# Shaping a minibinder against carboxymuconolactone decarboxylase

The starting design was an 81-residue minibinder that rested its first and fourth helices against a helical surface of carboxymuconolactone decarboxylase. All structures and binding effects described here were computed, and none was measured in a laboratory.

Target sequence: MEAVQKLDASNALDNKTKTLAYLAVLAATGLTSGFPFHVQHAKSLGASRDEVIGAVLVGLPAVGHKVIQALPAALEAYDSHE

Starting design: NNKKRKLKIAKEVLLIVIKVFKKEAKRAGDSDLVNLFSDILELIDKEDYKKAFELIKEGFKKYYDDSPADLESFFISQGLN

Along binder helix 1, K6 lay against target E76, I9 against P72, L75 and E76, V13 against L71 and P72, I16 against I53 and L71, and V17 against I68. Beside this mostly nonpolar stripe, binder E12 formed a salt bridge with target R49. From helix 4, the binder's own L71 and F75 met target I68, while F74 covered target Q69 and P72.

Each design was made from the incumbent, the best design so far, and compared with it. Replacements were always in the binder.

## The middle of helix 1 and the face of helix 4

The first design, V13T/V20I, changed two helix 1 valines: V13 rested on target L71 and P72, and V20 only grazed L57 and L60. Predicted affinity rose, and this became the incumbent. T13 kept both contacts, while I20 settled against target L60. Isoleucine's extra carbon may have closed a hydrophobic gap, although neither replacement was tried alone.

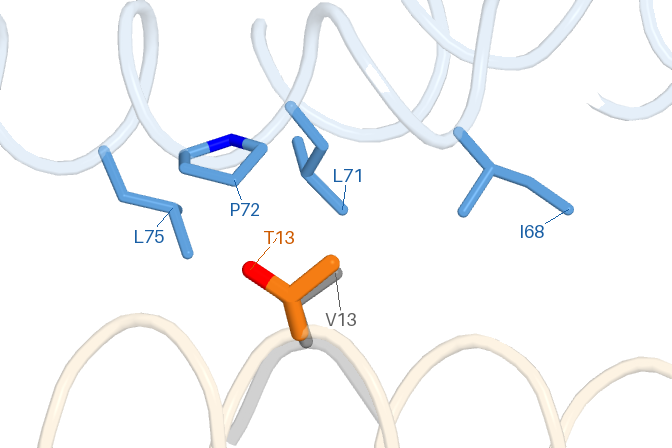
V13T beside target I68, L71, P72 and L75, with the old side chain gray, the new one orange and target residues blue. Throughout, dashed lines are the polar contacts of just the one model drawn; the text goes by what most predictions agree on, which may be fewer bonds.

On helix 4, D70E/L71M/F74Y replaced the aspartate on target H65, the leucine on I68 and the phenylalanine on Q69 and P72. The combination was predicted to impair binding. E70 and M71 only brushed their partners, and Y74 kept target Q69 but lost P72, suggesting a looser fit along the helix.

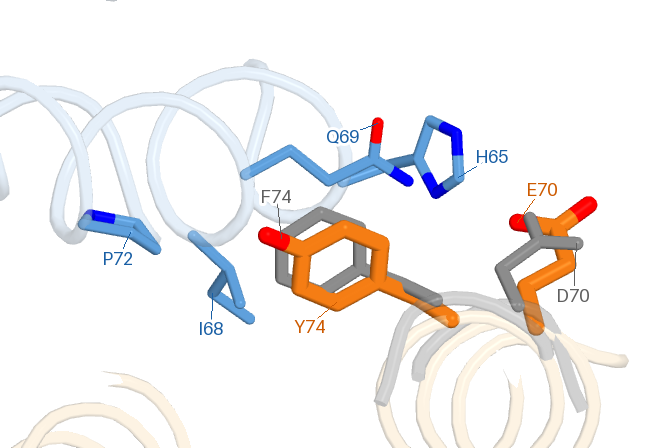
F74Y and D70E with target H65, I68, Q69 and P72.

R5Q/E12F/F75L involved both helices. Binder R5 had formed a salt bridge with target E76, E12 had paired with R49 and touched L75, and F75 had leaned on I68. Predicted affinity fell sharply. The binder could not be placed reliably, so its new contacts were unknown, but removing two salt bridges was a plausible cause.

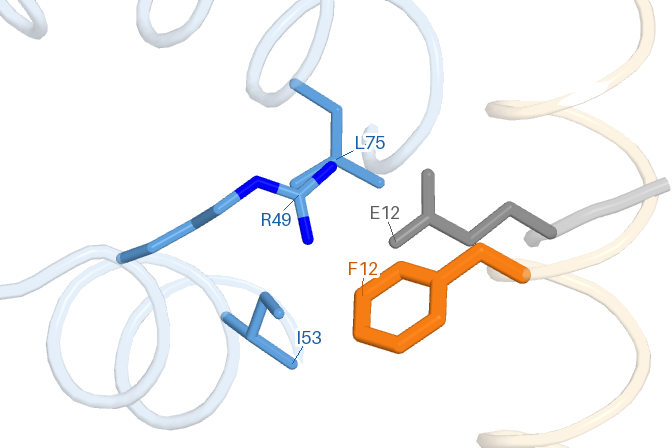
E12F with target R49, I53 and L75.

F74Y was then tried alone, adding a hydroxyl to the ring that covered target Q69 and P72. It was predicted to be harmful. Once again, tyrosine retained Q69 and lost P72. Aromatic rings often stack well on proline, and accommodating the polar hydroxyl probably drew this one away.

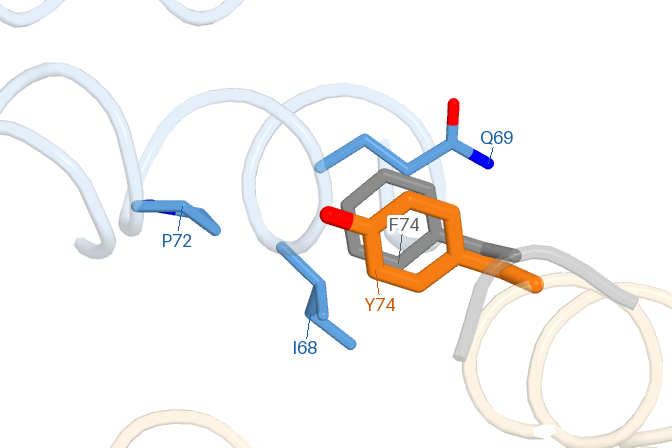
F74Y with target I68, Q69 and P72.

I16V shortened a helix 1 side chain that spanned target I53 and L71. Predicted affinity fell. Valine reached only L71, and a new contact between binder D66 and target H65 apparently did not compensate. This position seemed to need isoleucine's length to cover both hydrophobic partners.

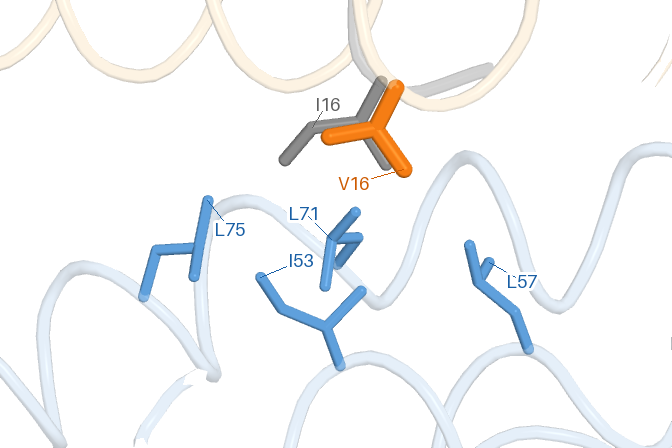
I16V among target I53, L57, L71 and L75.

In E12G/D70M/F74Y, the outgoing glutamate had engaged target R49 and L75, the aspartate H65, and the phenylalanine Q69 and P72. The design was predicted to be very harmful, and no dependable binding arrangement emerged. Beyond the cost of F74Y, glycine removed a salt bridge partner and may have destabilized helix 1, though the contributions could not be separated.

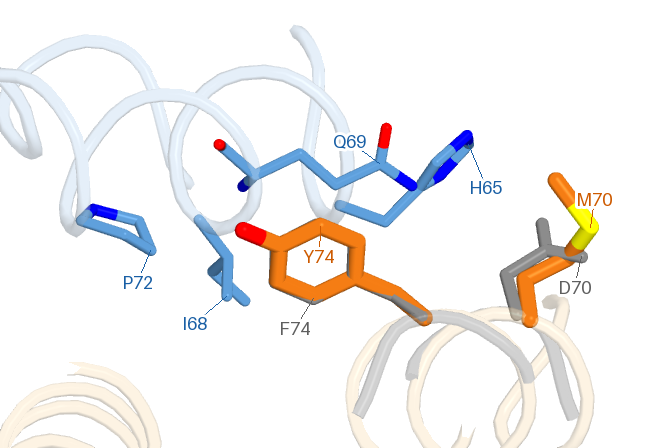
F74Y and D70M laid onto the earlier design's pose, near target H65, I68, Q69 and P72.

T13W/I20W put tryptophan where threonine had touched target L71 and P72 and where isoleucine had touched L60. Predicted affinity dropped steeply, and the binder's position became uncertain. Two large rings on one helical face probably kept it from lying close to the target.

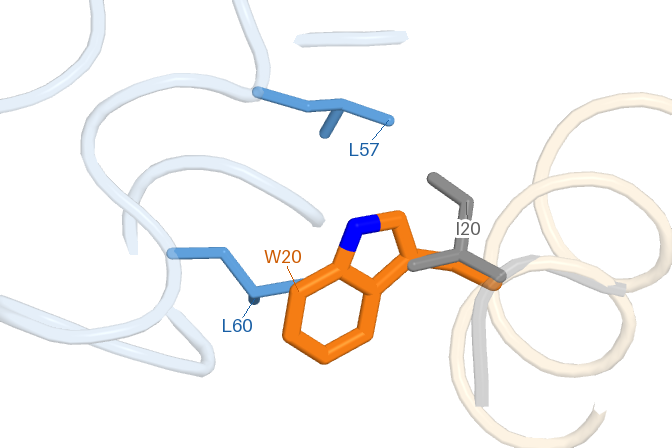
I20W superimposed on the earlier design's pose, beside target L57 and L60.

D70K/F74Y/F75V returned to helix 4, where D70 met target H65, F74 met Q69 and P72, and F75 met I68. These replacements were predicted to impair binding severely. With no trustworthy model of the complex, the reason remained a guess: the reversed charge at 70 or the smaller side chain at 75 may have added to the tyrosine's cost.

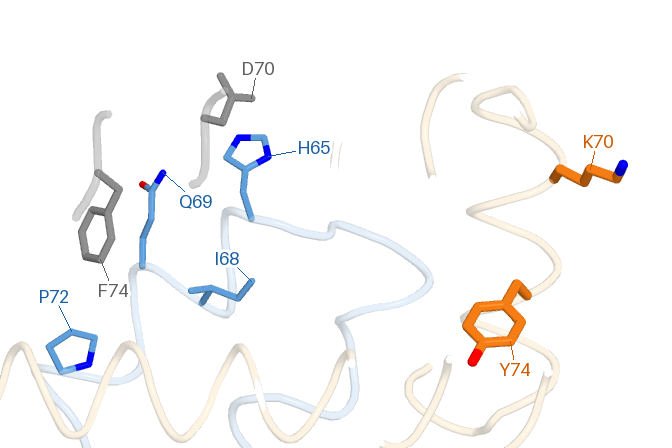
F74Y and D70K overlaid on the earlier design's pose, with target H65, I68, Q69 and P72.

## Helix 1, the scaffold and the loop before helix 4

I9V removed one carbon from the side chain lying on target P72, L75 and E76. The replacement was predicted to be helpful and joined V13T/V20I in the incumbent. Valine kept all three partners, while binder L71 gained contacts with target H65 and Q69. A small adjustment in how the binder sat may have brought helix 4 closer.

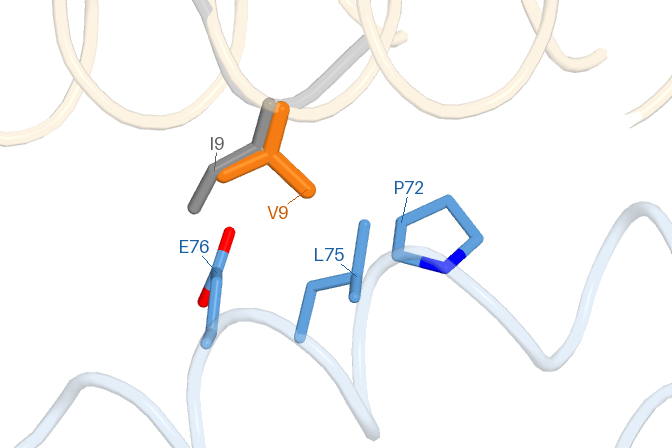
I9V against target P72, L75 and E76.

K50D/I56V altered two helix 3 residues, neither in regular contact with the target. Predicted affinity fell. The new residues also stayed off the interface, yet binder I20 lost target L60, and binder Y64 lost both its hydrogen bond to the L60 backbone and its contact with target G64. Changes within the scaffold may have shifted the binding face.

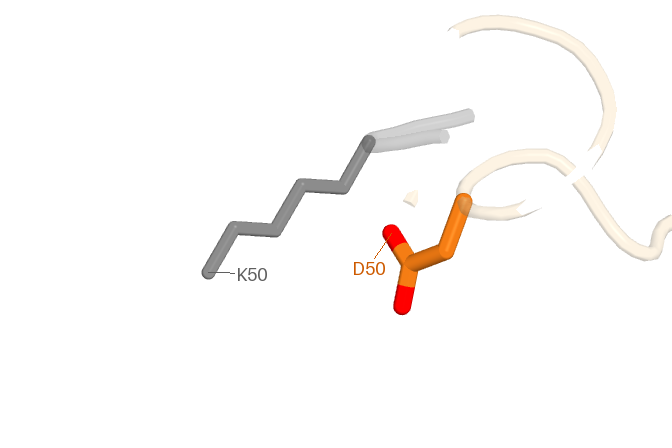
K50D, with no target residue near enough to be drawn.

Y64G removed the loop side chain that hydrogen-bonded to the backbone of target L60 and lay on target G64. It was predicted to impair binding. Glycine made no lasting contact, binder I20 lost target L60, and binder L71 lost target Q69. In this incumbent, the tyrosine appeared to steady neighboring parts of the interface.

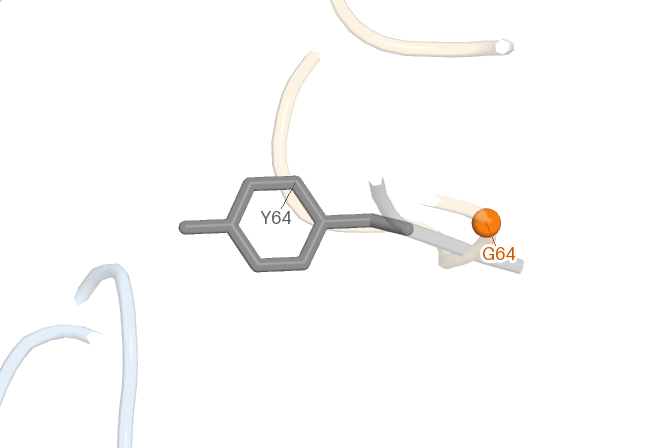
Y64G, with the old binder laid onto the new pose and no target residue close enough to draw.

R5Y/I20Y replaced an arginine that by now only skimmed target E76 and the isoleucine on target L60. The pair was predicted to be harmful. Y5 rested on E76, Y20 kept L60, and binder K6 gained a salt bridge with E76. However, binder Y64 slipped off target G64 and binder L71 off Q69, so making room for the rings may have cost more than it returned.

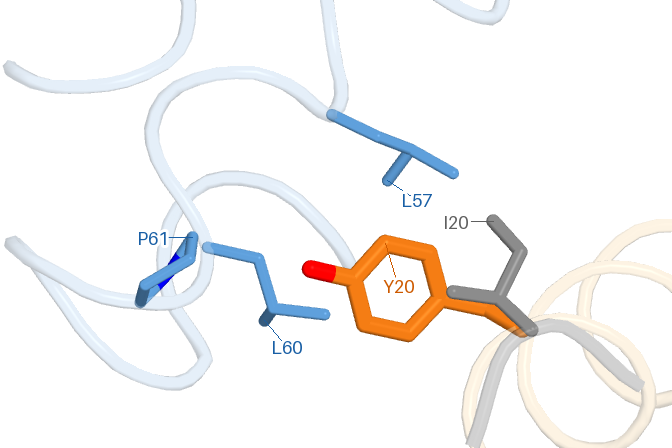
I20Y near target L57, L60 and P61.

R5E/V9I reversed the charge of the residue skimming target E76 and restored isoleucine where valine touched P72, L75 and E76. Predicted affinity declined. I9 had the same partners, but binder L71 lost target Q69, and E5 sat near target D79. Undoing I9V probably contributed, as may repulsion between the two acidic side chains.

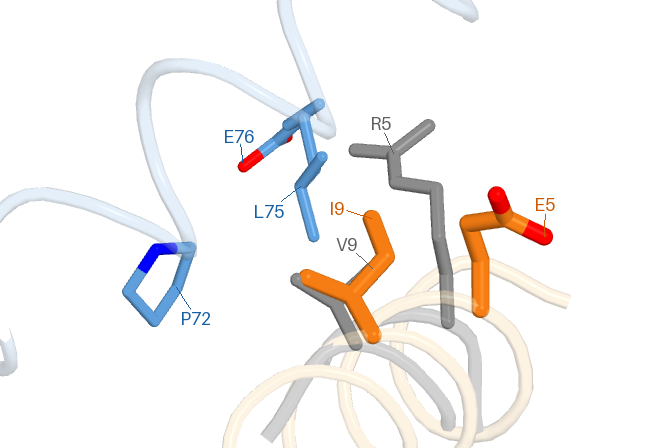
V9I and R5E with target P72, L75 and E76.

V9F/I40L/Y64G changed the valine on target P72, L75 and E76, a helix 2 isoleucine outside the interface, and the loop tyrosine on target L60 and G64. Together they were predicted to improve binding, and all three entered the incumbent. F9 kept valine's partners and added target D79, while binder L40 and G64 made no stable target contacts.

Helix 4 also changed its hold. Binder L71 left target H65, I68 and Q69, while D70 settled on target G64 and H65 and hydrogen-bonded to the H65 backbone. Y64G alone had been predicted to be harmful, so these new contacts may have offset the missing tyrosine, but no single replacement could be credited.

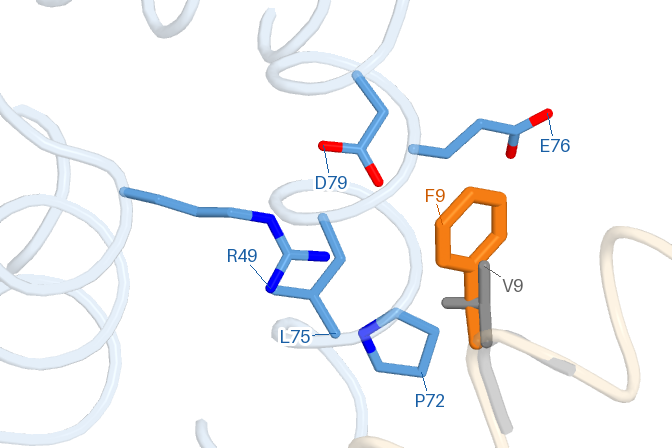
V9F with target R49, P72, L75, E76 and D79.

F9V/F21L/P68I came next. Binder F9 had covered target P72, L75, E76 and D79, F21 had rested on L60, and P68 had no consistent partner. Predicted affinity rose, making this the incumbent. V9 gave up D79, L21 only grazed L60, and binder I68 stayed off the target, while V17 gained target L60. The contacts did little to explain the gain; removing a proline may have helped helix 4 form, but this was not tested separately.

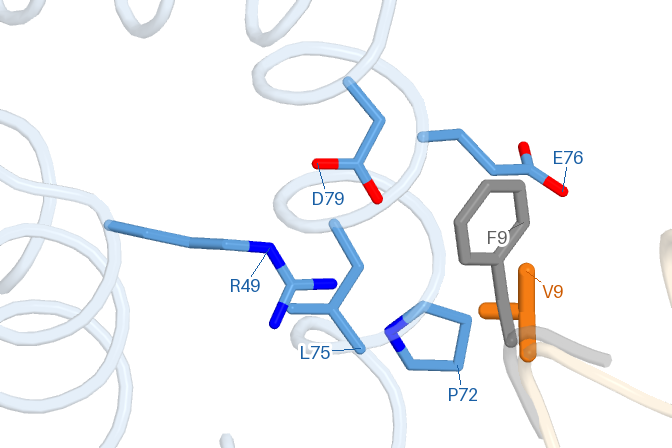
F9V beside target R49, P72, L75, E76 and D79.

## Around target H65, I68 and Q69

S73Q lengthened a helix 4 serine that lightly touched target Q69. It was predicted to be harmless but brought no clear benefit, so the incumbent kept serine. Glutamine made only glancing contact with target H65 and Q69, as might be expected at the rim of an interface.

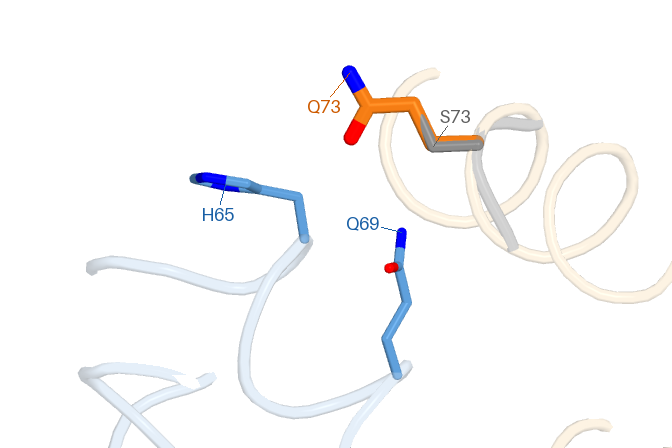
S73Q near target H65 and Q69.

F74S put a small polar residue in place of the ring that now covered target I68, Q69 and P72. Predicted affinity fell. Serine scarcely reached I68, although binder S77 picked up Q69. As with tyrosine, the contact with P72 disappeared, supporting the inference that this patch suited a plain nonpolar ring.

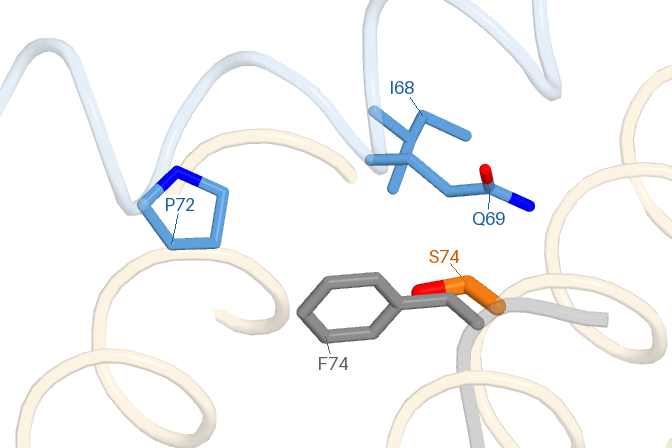
F74S with target I68, Q69 and P72.

E12W/V17Y replaced the glutamate that paired with target R49 and touched L75, along with the valine nestled among target L57, L60 and I68. The design was predicted to be strongly harmful and yielded no credible placement on the target. Tryptophan could not preserve the salt bridge, and tyrosine may have crowded valine's hydrophobic site.

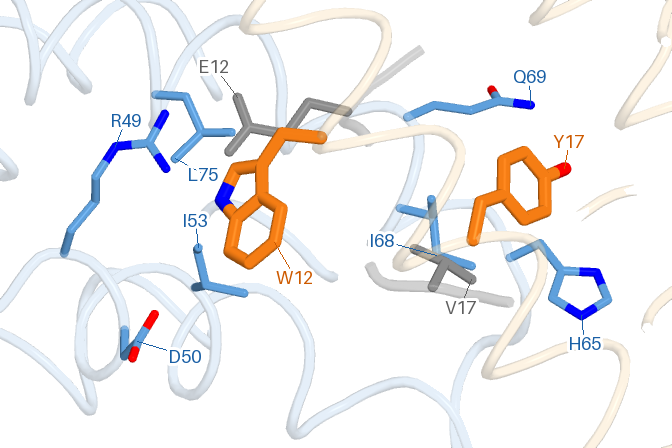
V17Y and E12W with target residues including R49, I53, H65, I68 and L75.

In L21M/D70H, the leucine had only brushed target L60, whereas the aspartate had lain on target G64 and H65 and hydrogen-bonded to the H65 backbone. Predicted affinity fell a long way. H70 touched target G64, H65 and I68 but lacked the hydrogen bond, M21 grazed target I68, and V17 lost L60. Aspartate's carboxylate readily accepts backbone hydrogen bonds, so its loss was a likely cause, though L21M may have shared responsibility.

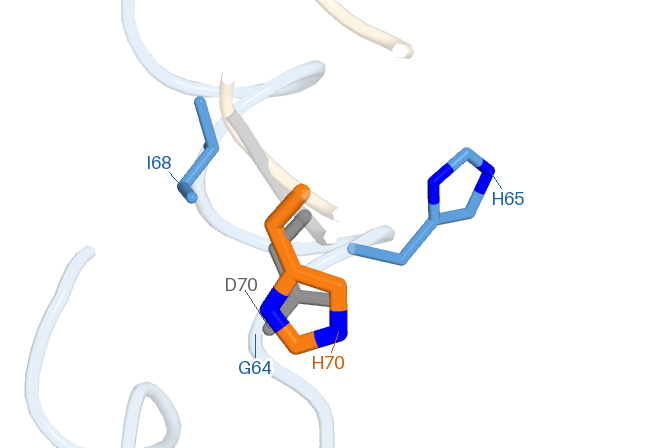
D70H with target G64, H65 and I68.

## The whole interface

The best design overall was the one produced by F9V/F21L/P68I. Relative to the start it carried I9V/V13T/V20I/F21L/I40L/Y64G/P68I, with a confidently modelled interface and far better predicted binding.

Final design: NNKKRKLKVAKETLLIVIKILKKEAKRAGDSDLVNLFSDLLELIDKEDYKKAFELIKEGFKKYGDDSIADLESFFISQGLN

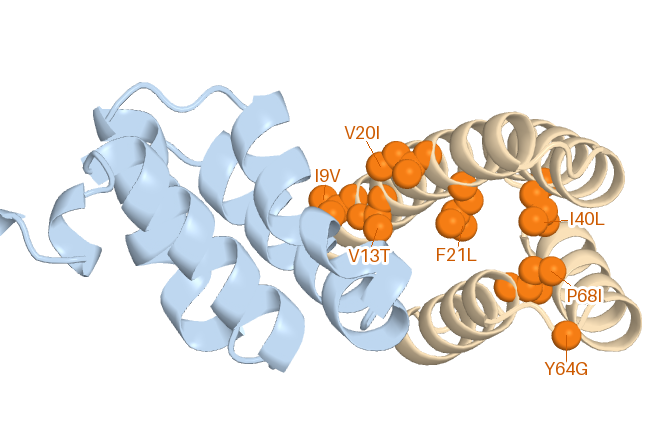
The whole final complex, with the target pale blue, the binder pale orange and side chains that differ from the start as orange spheres.

The predictions favored a stripe of compact, mostly nonpolar side chains on binder helix 1: V9 and T13 around target P72, I16 reaching I53 and L71, and V17 and I20 at L60. Position 9 did better with valine than isoleucine and also accepted phenylalanine in one combination, whereas position 16 preferred isoleucine to valine. Salt bridges flanked the stripe, from binder K6 to target E76 and from E12 to R49. Although E12 lay near the like charge of target D79, every design replacing it fared far worse, always alongside other replacements.

On helix 4, the predictions favored phenylalanine at 74, over target I68, Q69 and P72, as two single replacements showed. Less directly, they favored aspartate at 70, against the backbone of target H65. They argued against tyrosine or serine at 74 and, on evidence from combined replacements, against large aromatics at 13, 17 and 20, an acidic residue at 5, and giving up the binder's E12 or D70.